User: The target is a nuclease A inhibitor-like protein.

Target sequence: MTYTVQILDETTARPQPVHALSLEFETETLSVQELIRRRVYEECLEFNAGAQERFRGLVIPEGMERELGSPALRRDRRVDWETQFAKATEAFQRNGIIVLVGDRQAEALDETVTLRLGERLEVTFIRLVPLVGG

Starting antibody Fv: VH: EVQLVQSGAEVKKPGSSVKVSCKASGYTSDNDIIHWVRQAPGQGLEWIGEILRLVGFPNYNQKFKDRATLTVDKSTSTAYMELSSLRSEDTAVYYCARRPLGTLSYGEIDIWGQGTLVTVSS VL: DIQMTQSPSSVSASVGDRVTITCKASQGISNYLAWYQQKPGKSPKLLIYAAGNLYSGVPSRFSDSGSGTDFTLTISSLQPEDFATYFCQQVYEHPVTFGGGTKVEIK

The two are predicted to dock like this:
Amino acid sequence: MTYTVQILDETTARPQPVHALSLEFETETLSVQELIRRRVYEECLEFNAGAQERFRGLVIPEGMERELGSPALRRDRRVDWETQFAKATEAFQRNGIIVLVGDRQAEALDETVTLRLGERLEVTFIRLVPLVGG
Amino acid sequence: EVQLVQSGAEVKKPGSSVKVSCKASGYTSDNDIIHWVRQAPGQGLEWIGEILRLVGFPNYNQKFKDRATLTVDKSTSTAYMELSSLRSEDTAVYYCARRPLGTLSYGEIDIWGQGTLVTVSS
Amino acid sequence: DIQMTQSPSSVSASVGDRVTITCKASQGISNYLAWYQQKPGKSPKLLIYAAGNLYSGVPSRFSDSGSGTDFTLTISSLQPEDFATYFCQQVYEHPVTFGGGTKVEIK
């Protein structure tokens, strides 16, 4: 039995959120921290499995911003999800990203998100500044 | 119903500052961006900047970056635009306008304040 | 900065006429374009957003077409309340920019 969450990304410059990925959970409740962790983990996992030439995750690894558009970056590097997750939580706590669960802002990492079967919950990440690290 | 109500007209001397308010009402959430746009007499529209109401994060047109300050007061649901070092060419009607954010919007800038005339003369 | 070039600057028309206004972006903006109506002494009112989406309460005689760089607003049968100035606006990137406006006047 799984619950599905749609992850969307948005910036203030350009309207309309863009779908980033879908996450599945086996629990009815989770923390905002776990939601961020799963998003970051899955995008790192997908990149490291060789599905994409460029990393397009929430936080761009340090050094990779200078190599954007280079195929060699993908072949020679792995992205450490634990490092990316640490930077993402730091950014969340400093309002470098805003997380909307439906239309409600999540304000703390330990805040609980409740999932319901058959509901397509949308979680929007609004990036206020470029996020680099890792 | 959603409304943006702006402060009244102002007459200012060159070199002074003006602060225009924009009070939001009728919202169910503060998931929006308040834009500030001005219109000189007989002229087109010029974007000054915007502010994300949730956390008070502003973005400015580079032209105004050194003179404009955008802020919000969440306790009163009021956004402010302050323009310093006023000149005669700053004489304009100043508008606030909102763009909703999140999954319930498609980025439409749909609600405009009534405008605030600021006249700069000696 | 993305320049929005709007033409004509004015048009004289009669009630019932078909009016067409064009807007050209200096670079591709996908469908991130809006159209506004403004009457003297009043704030702008949204007509169309995200190129092709008619805002709620706006009469169906208003429509637009285009994508990328070239956009057109059409009023299929001009009504007395449509005499106003019309602006296009891009929201593709900062700074947000507007067209210079088209004044629609009674012939």
């Amino acid at each position: 039995m799984t619950y599905t969450v749609q992850i969307l990304d948005e910036t203030t410059a350009r309207p309309q959120p863009v779908h980033a990925l879908s996450l599945e959970f086996e629990t009815e409740t989770l923390s905002v921290q776990e939601l961020i962790r799963r998003r970051v983990y899955e995008e790192c996992l997908e990149f490291n499995a060789g599905a994409q030439e460029r990393f397009r995750g929430l936080v761009i690894p340090e050094g990779m911003e200078r190599e954007l558009g280079s195929p060699a970056l993908r072949r020679d590097r792995r992205v450490d999800w634990e490092t990316q997750f640490a930077k993402a939580t730091e950014a969340f706590q400093r309002n470098g990203i805003i997380v909307l669960v439906g239309d409600r802002q999540a304000e703390a990492l330990d805040e609980t998100v409740t999932l319901r079967l058959g509901e397509r919950l949308e979680v929007t990440f609004i990036r206020l500044v470029p996020l680099v690290g890792g | 119903e959603v409304q943006l109500v702006q402060s009244g007209a102002e007459v200012k001397k060159p070199g002074s500052s003006v602060k225009v308010s924009c009070k939001a009402s009728g919202y169910t959430s503060d998931n929006d961006i308040i834009h500030w746009v001005r219109q000189a007499p007989g002229q087109g529209l010029e974007w000054i900047g915007e502010i994300l109401r949730l956390v008070g994060f502003p973005n400015y047109n580079q032209k105004f970056k050194d003179r404009a300050t955008l802020t919000v007061d969440k306790s009163t649901s009021t956004a402010y635009m302050e323009l310093s070092s006023l000149r005669s060419e700053d004489t304009a009607v100043y508008y606030c306008a909102r763009r909703p954010l999140g999954t319930l919007s498609y980025g439409e800038i749909d609600i405009w304040g009534q405008g605030t005339l600021v006249t700069v003369s000696s | 900065d993305i320049q929005m070039t709007q033409s004509p600057s004015s048009v004289s028309a009669s009630v019932g006429d078909r009016v067409t206004i064009t807007c050209k972006a200096s670079q591709g903006i996908s469908n991130y374009l809006a159209w506004y109506q403004q009457k003297p002494g009043k704030s702008p009112k949204l007509l169309i957003y995200a190129a092709g989406n008619l805002y709620s309460g706006v009469p169906s005689r208003f429509s637009d077409s285009g994508s990328g760089t070239d956009f057109t607003l059409t009023i299929s049968s001009l009504q007395p309340e449509d005499f106003a100035t019309y602006f296009c606006q891009q929201v593709y990137e900062h700074p947000v920019t507007f067209g210079g406006g088209t004044k629609v006047e009674i012939k």

Reply: Every structure and binding effect here is a computed estimate, plausible but not measured.

User: Suppose L:Glu93Ser is introduced, numbering each chain sequentially, with H: and L: marking the antibody's heavy and light chains and target residues unprefixed. What happens to binding?

Reply: L:Glu93, in CDR-L3, has no lasting target contact, yet binding is predicted to weaken. The mutant cannot be placed reliably on the target, so contacts offer no explanation.

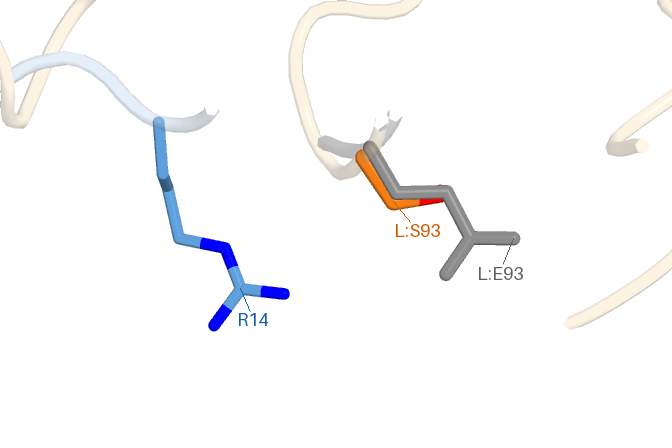
L:Glu93Ser overlaid on the earlier pose near Arg14, with the old side chain gray, the new one orange and the target blue. Each close-up shows one of several predicted models, with close polar atoms joined by dashes; the text counts only contacts that most of the models share.

User: How does L:His94Phe affect recognition?

Reply: L:His94, in CDR-L3, rests against Ala13. Predicted recognition looks essentially the same. Phenylalanine keeps that contact, suggesting either ring fits this pose. The starting design stays.

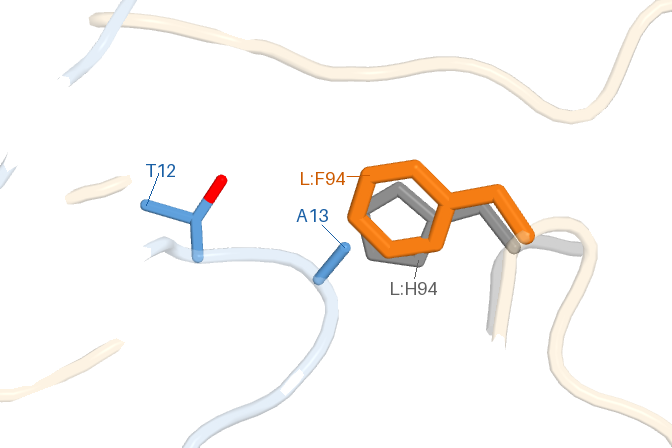
L:His94Phe beside Thr12 and Ala13.

User: Does the mutant with H:Ile33Lys and H:Glu108His gain or lose affinity?

Reply: H:Ile33, in CDR-H1, lies against Thr12, while H:Glu108, in CDR-H3, has no consistent target partner. The mutant gains predicted affinity and becomes the best design so far.

The pose shifts: H:Lys33 hydrogen-bonds to the Arg14 backbone, H:Leu54 meets Ile98 and H:Phe57 meets Thr12, although H:Leu52 loosens from Leu128. H:His108 still lacks a partner. Lysine may help by donating a hydrogen bond that isoleucine's side chain cannot, but neither mutation can be credited alone.

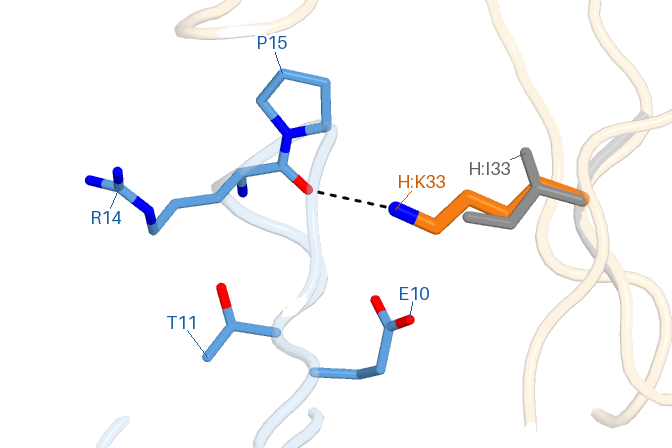
H:Ile33Lys near Glu10, Thr11, Arg14 and Pro15, with the old binder overlaid on the new pose.

User: If L:Tyr92Asn is added to that pair, what happens to binding?

Reply: L:Tyr92, in CDR-L3, hydrogen-bonds through its backbone to Gln16. Predicted binding stays put. Asparagine only grazes Pro15 and Gln16, and L:Val96 leaves Pro15, so these contacts seem dispensable in this design. Tyrosine is retained.

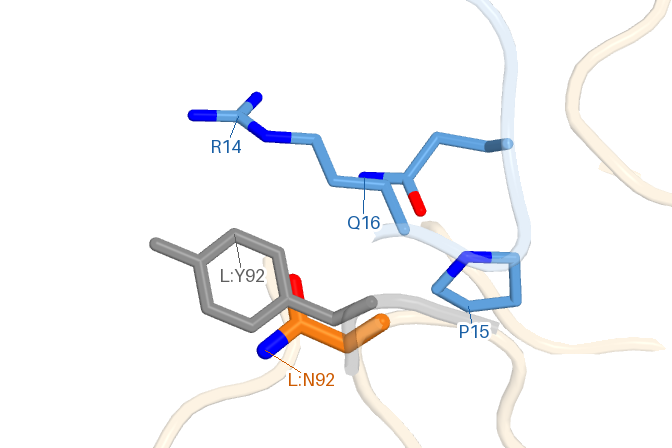
L:Tyr92Asn beside Arg14, Pro15 and Gln16.

User: Suppose H:Leu52Ala and H:Phe57Thr go in together. What follows?

Reply: Both are in CDR-H2, where H:Leu52 brushes Ile126 and Leu128 and H:Phe57 leans on Thr12. Binding is predicted to weaken greatly, and no reliable pose emerges. Shrinking two hydrophobic side chains may remove support for the interface, though their shares cannot be separated.

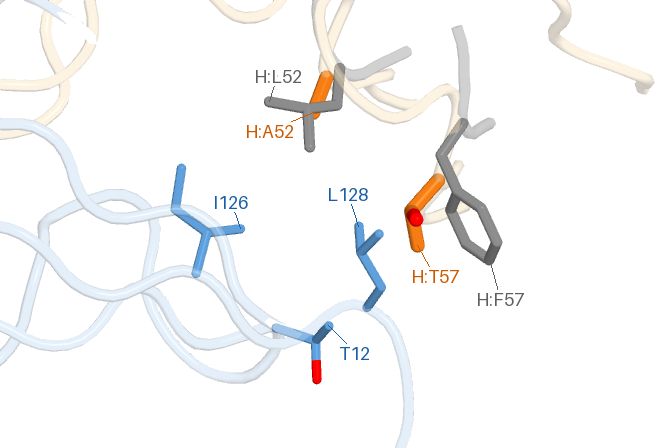
H:Leu52Ala and H:Phe57Thr with Thr12, Ile126 and Leu128.

User: What is the effect of H:Leu104His on recognition?

Reply: H:Leu104, in CDR-H3, sits against Glu122 and hydrogen-bonds to it through its backbone. Predicted recognition improves greatly, so this mutation joins the earlier pair in the best design so far.

Histidine itself only skims Glu122. Elsewhere, H:Lys33 gains a salt bridge with Glu10, and the backbones of H:Thr103 and L:Tyr92 gain hydrogen bonds to the target's Asp103 and Arg14, respectively. The benefit therefore looks indirect: a more polar residue may let the loop settle differently, bringing other partners together.

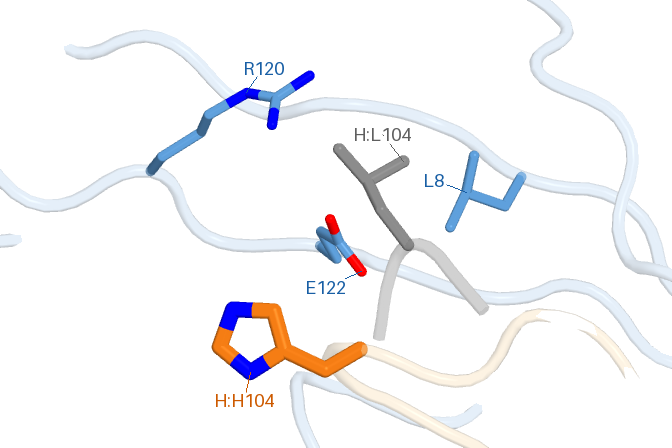
H:Leu104His near Leu8, Arg120 and Glu122.

User: Does L:Val91Lys gain or lose affinity against the best design so far?

Reply: L:Val91, in CDR-L3, nestles against Pro15. The mutant loses predicted affinity. Lysine lies against Gln16 instead, and hydrogen bonds to Thr12, Gln16 and Asp103 disappear. A long, charged side chain probably suits proline's nonpolar ring less well than compact valine does.

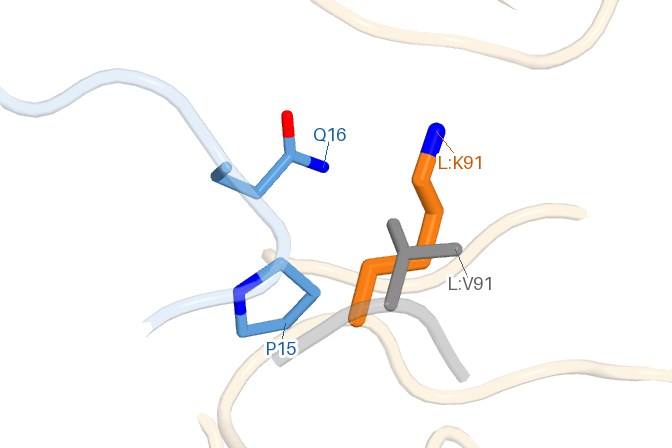
L:Val91Lys beside Pro15 and Gln16.

User: What happens to binding with H:Lys33Tyr plus L:His94Phe?

Reply: H:Lys33 pairs with Glu10, while L:His94 now hydrogen-bonds to the Thr12 backbone and touches Arg14 and Pro15. Predicted binding decreases.

Tyrosine only brushes Glu10, Thr12 and Ile126. Phenylalanine contacts Ala13, Arg14, Pro15 and Leu131 but cannot make histidine's hydrogen bond. The lost salt bridge is a likely cause, since L:His94Phe alone looks neutral. However, that comparison uses the starting design, where histidine has no such bond to lose.

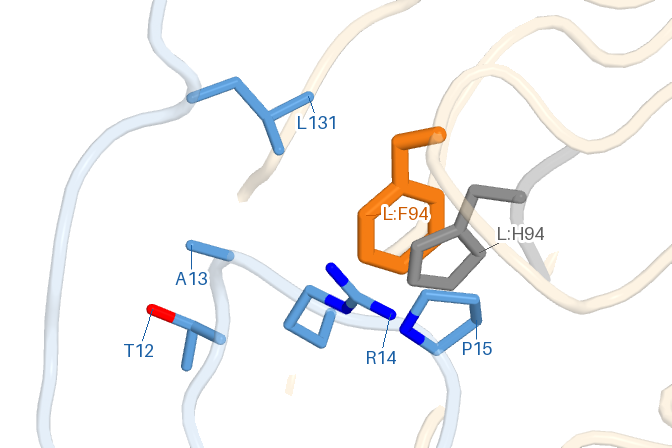
L:His94Phe among Thr12, Ala13, Arg14, Pro15 and Leu131.

User: Suppose H:Thr103Tyr is introduced. How does binding respond?

Reply: H:Thr103, in CDR-H3, hydrogen-bonds through its backbone to the target's Asp103. Binding is expected to weaken. Tyrosine rests on Leu8 instead, and although the H:Gly102 backbone gains a bond to Glu10, the H:Lys33 salt bridge and the L:Tyr92 bond to Arg14 are lost. Accommodating the bulky ring may pull these polar partners apart.

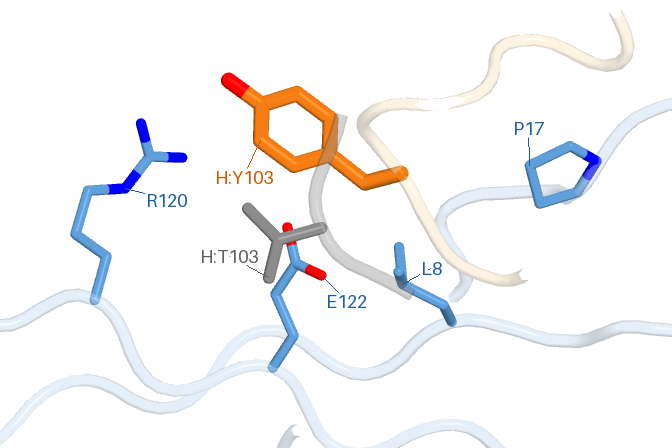
H:Thr103Tyr near Leu8, Pro17, Arg120 and Glu122, with the old binder overlaid on the new pose.

User: Can you explain how L:Tyr32Glu affects recognition?

Reply: L:Tyr32, in CDR-L1, lies against Gln16. Predicted recognition suffers. Glutamate still touches Gln16, as L:Val91 now does, but the L:Tyr92 backbone loses its bond to that residue. A broad ring may position Gln16 better than a flexible carboxylate, which is also costly to shield from water.

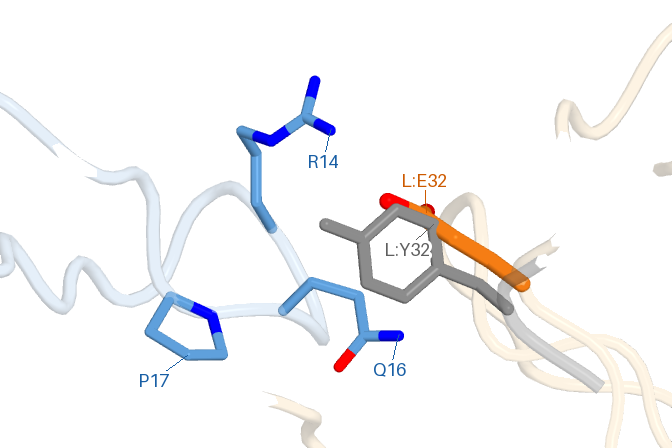
L:Tyr32Glu with Arg14, Gln16 and Pro17.

User: Does combining H:Thr103Lys with H:Tyr106Ala gain or lose affinity?

Reply: H:Thr103 makes its backbone bond to Asp103, and H:Tyr106, also in CDR-H3, lightly touches Gln16 and Pro17. The mutant loses predicted affinity. Lysine merely grazes Gly102 and Glu122, alanine remains marginal, and the bonds to Asp103 and Arg14 vanish. The resemblance to H:Thr103Tyr suggests that large residues fit poorly there, although the alanine may contribute.

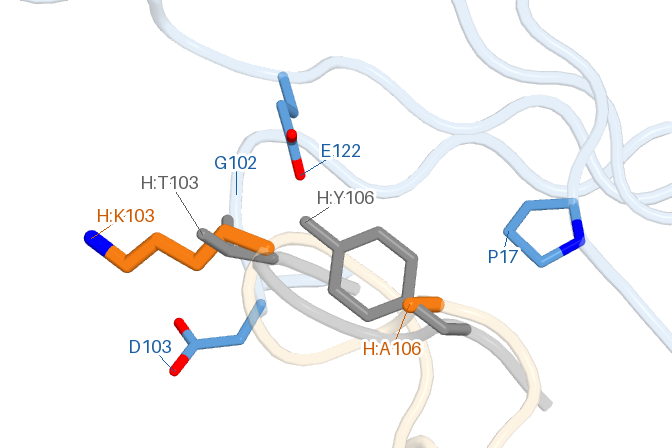
H:Thr103Lys and H:Tyr106Ala with the target's Pro17, Gly102, Asp103 and Glu122.

User: If H:Leu54Asp and H:Asn59Thr are introduced, what happens to binding?

Reply: In CDR-H2, H:Leu54 covers Ile98 and Gln105, and H:Asn59 hydrogen-bonds to the Thr12 backbone. Predicted binding decreases. Aspartate scarcely reaches Gln105, and threonine only brushes Thr12. A charge probably suits nonpolar Ile98 poorly, and threonine may be too short for the bond. Either could explain the loss.

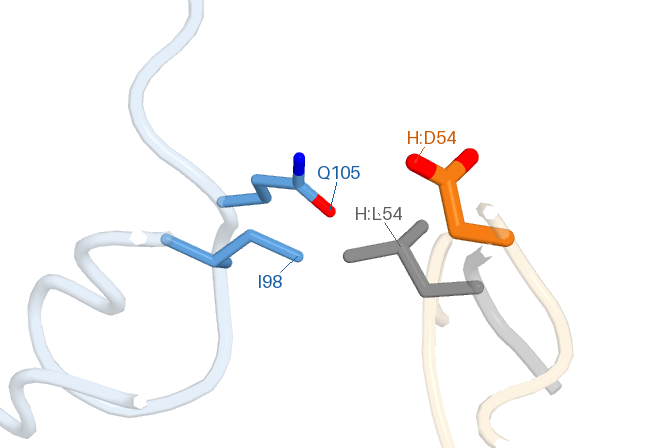
H:Leu54Asp beside Ile98 and Gln105.

User: Suppose the mutations are H:Leu54Val and L:Tyr92Gln. What then?

Reply: H:Leu54 contacts Ile98 and Gln105, while the L:Tyr92 backbone bonds to Arg14 and Gln16. Binding is predicted to weaken. Valine keeps only Ile98 and glutamine only Gln16. H:Lys33 gains a bond to the Thr11 backbone, but L:His94 loses its bond to Thr12. Valine's shorter reach or a shifted CDR-L3 could be responsible.

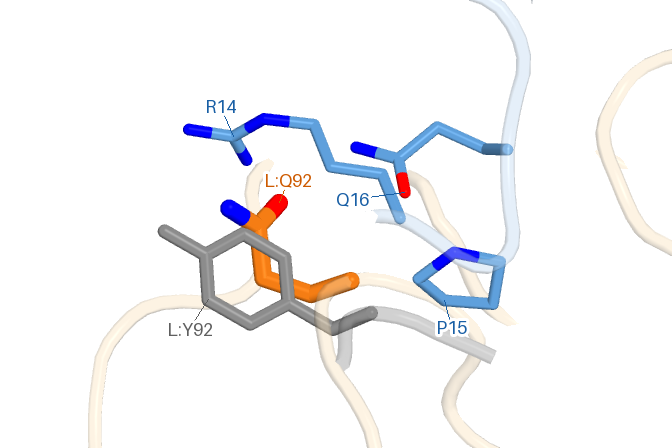
L:Tyr92Gln near Arg14, Pro15 and Gln16.

User: How do H:Tyr106Leu and L:Val91Leu together affect recognition?

Reply: H:Tyr106 skims Gln16 and Pro17, and L:Val91 sits against Pro15. Predicted recognition suffers greatly. H:Leu106 has no lasting contact. L:Leu91 keeps Pro15, but L:Val96 loses it, and the bonds to Arg14 and Asp103 disappear. Extra bulk may crowd the proline site, consistent with L:Val91Lys, though the effect of losing tyrosine cannot be separated.

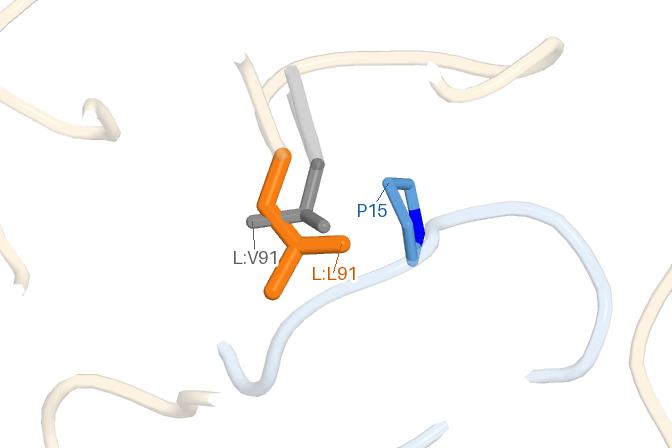
L:Val91Leu beside Pro15.

User: Which design is best overall?

Reply: It is the one carrying H:Ile33Lys, H:Leu104His and H:Glu108His. It is predicted to bind far better than the starting design, with moderate confidence in the modelled interface.

Its sequence: VH: EVQLVQSGAEVKKPGSSVKVSCKASGYTSDNDKIHWVRQAPGQGLEWIGEILRLVGFPNYNQKFKDRATLTVDKSTSTAYMELSSLRSEDTAVYYCARRPLGTHSYGHIDIWGQGTLVTVSS VL: DIQMTQSPSSVSASVGDRVTITCKASQGISNYLAWYQQKPGKSPKLLIYAAGNLYSGVPSRFSDSGSGTDFTLTISSLQPEDFATYFCQQVYEHPVTFGGGTKVEIK

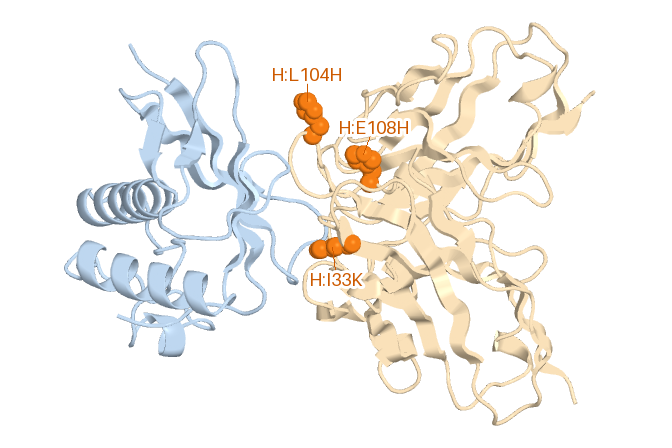
The whole final complex, with the target pale blue, the binder pale orange and the side chains changed from the start as orange spheres.

User: What does this target want from a binder?

Reply: The predictions favor a close fit along the target's stretch from Glu10 to Gln16. Positive side chains at H:Lys33 and H:Arg99 pair with Glu10, while compact, nonpolar L:Val91 and L:Val96 meet Pro15 and aromatic L:Tyr32 meets Gln16. Polar H:Asn59 and L:His94 bond to the Thr12 backbone, and the L:Tyr92 backbone holds Arg14 and Gln16.

They also favor a hydrophobic CDR-H2, with H:Leu54, H:Val55 and H:Phe57 covering the patch around Ile98 and Leu128. In CDR-H3, they prefer small H:Thr103 and polar H:His104, apparently for the contacts these permit elsewhere.

They disfavor larger residues in place of L:Val91 or H:Thr103, glutamate in place of L:Tyr32, and shrinking H:Leu52 and H:Phe57 together. Even a residue with no lasting target contact, such as L:Glu93, may not be free to change.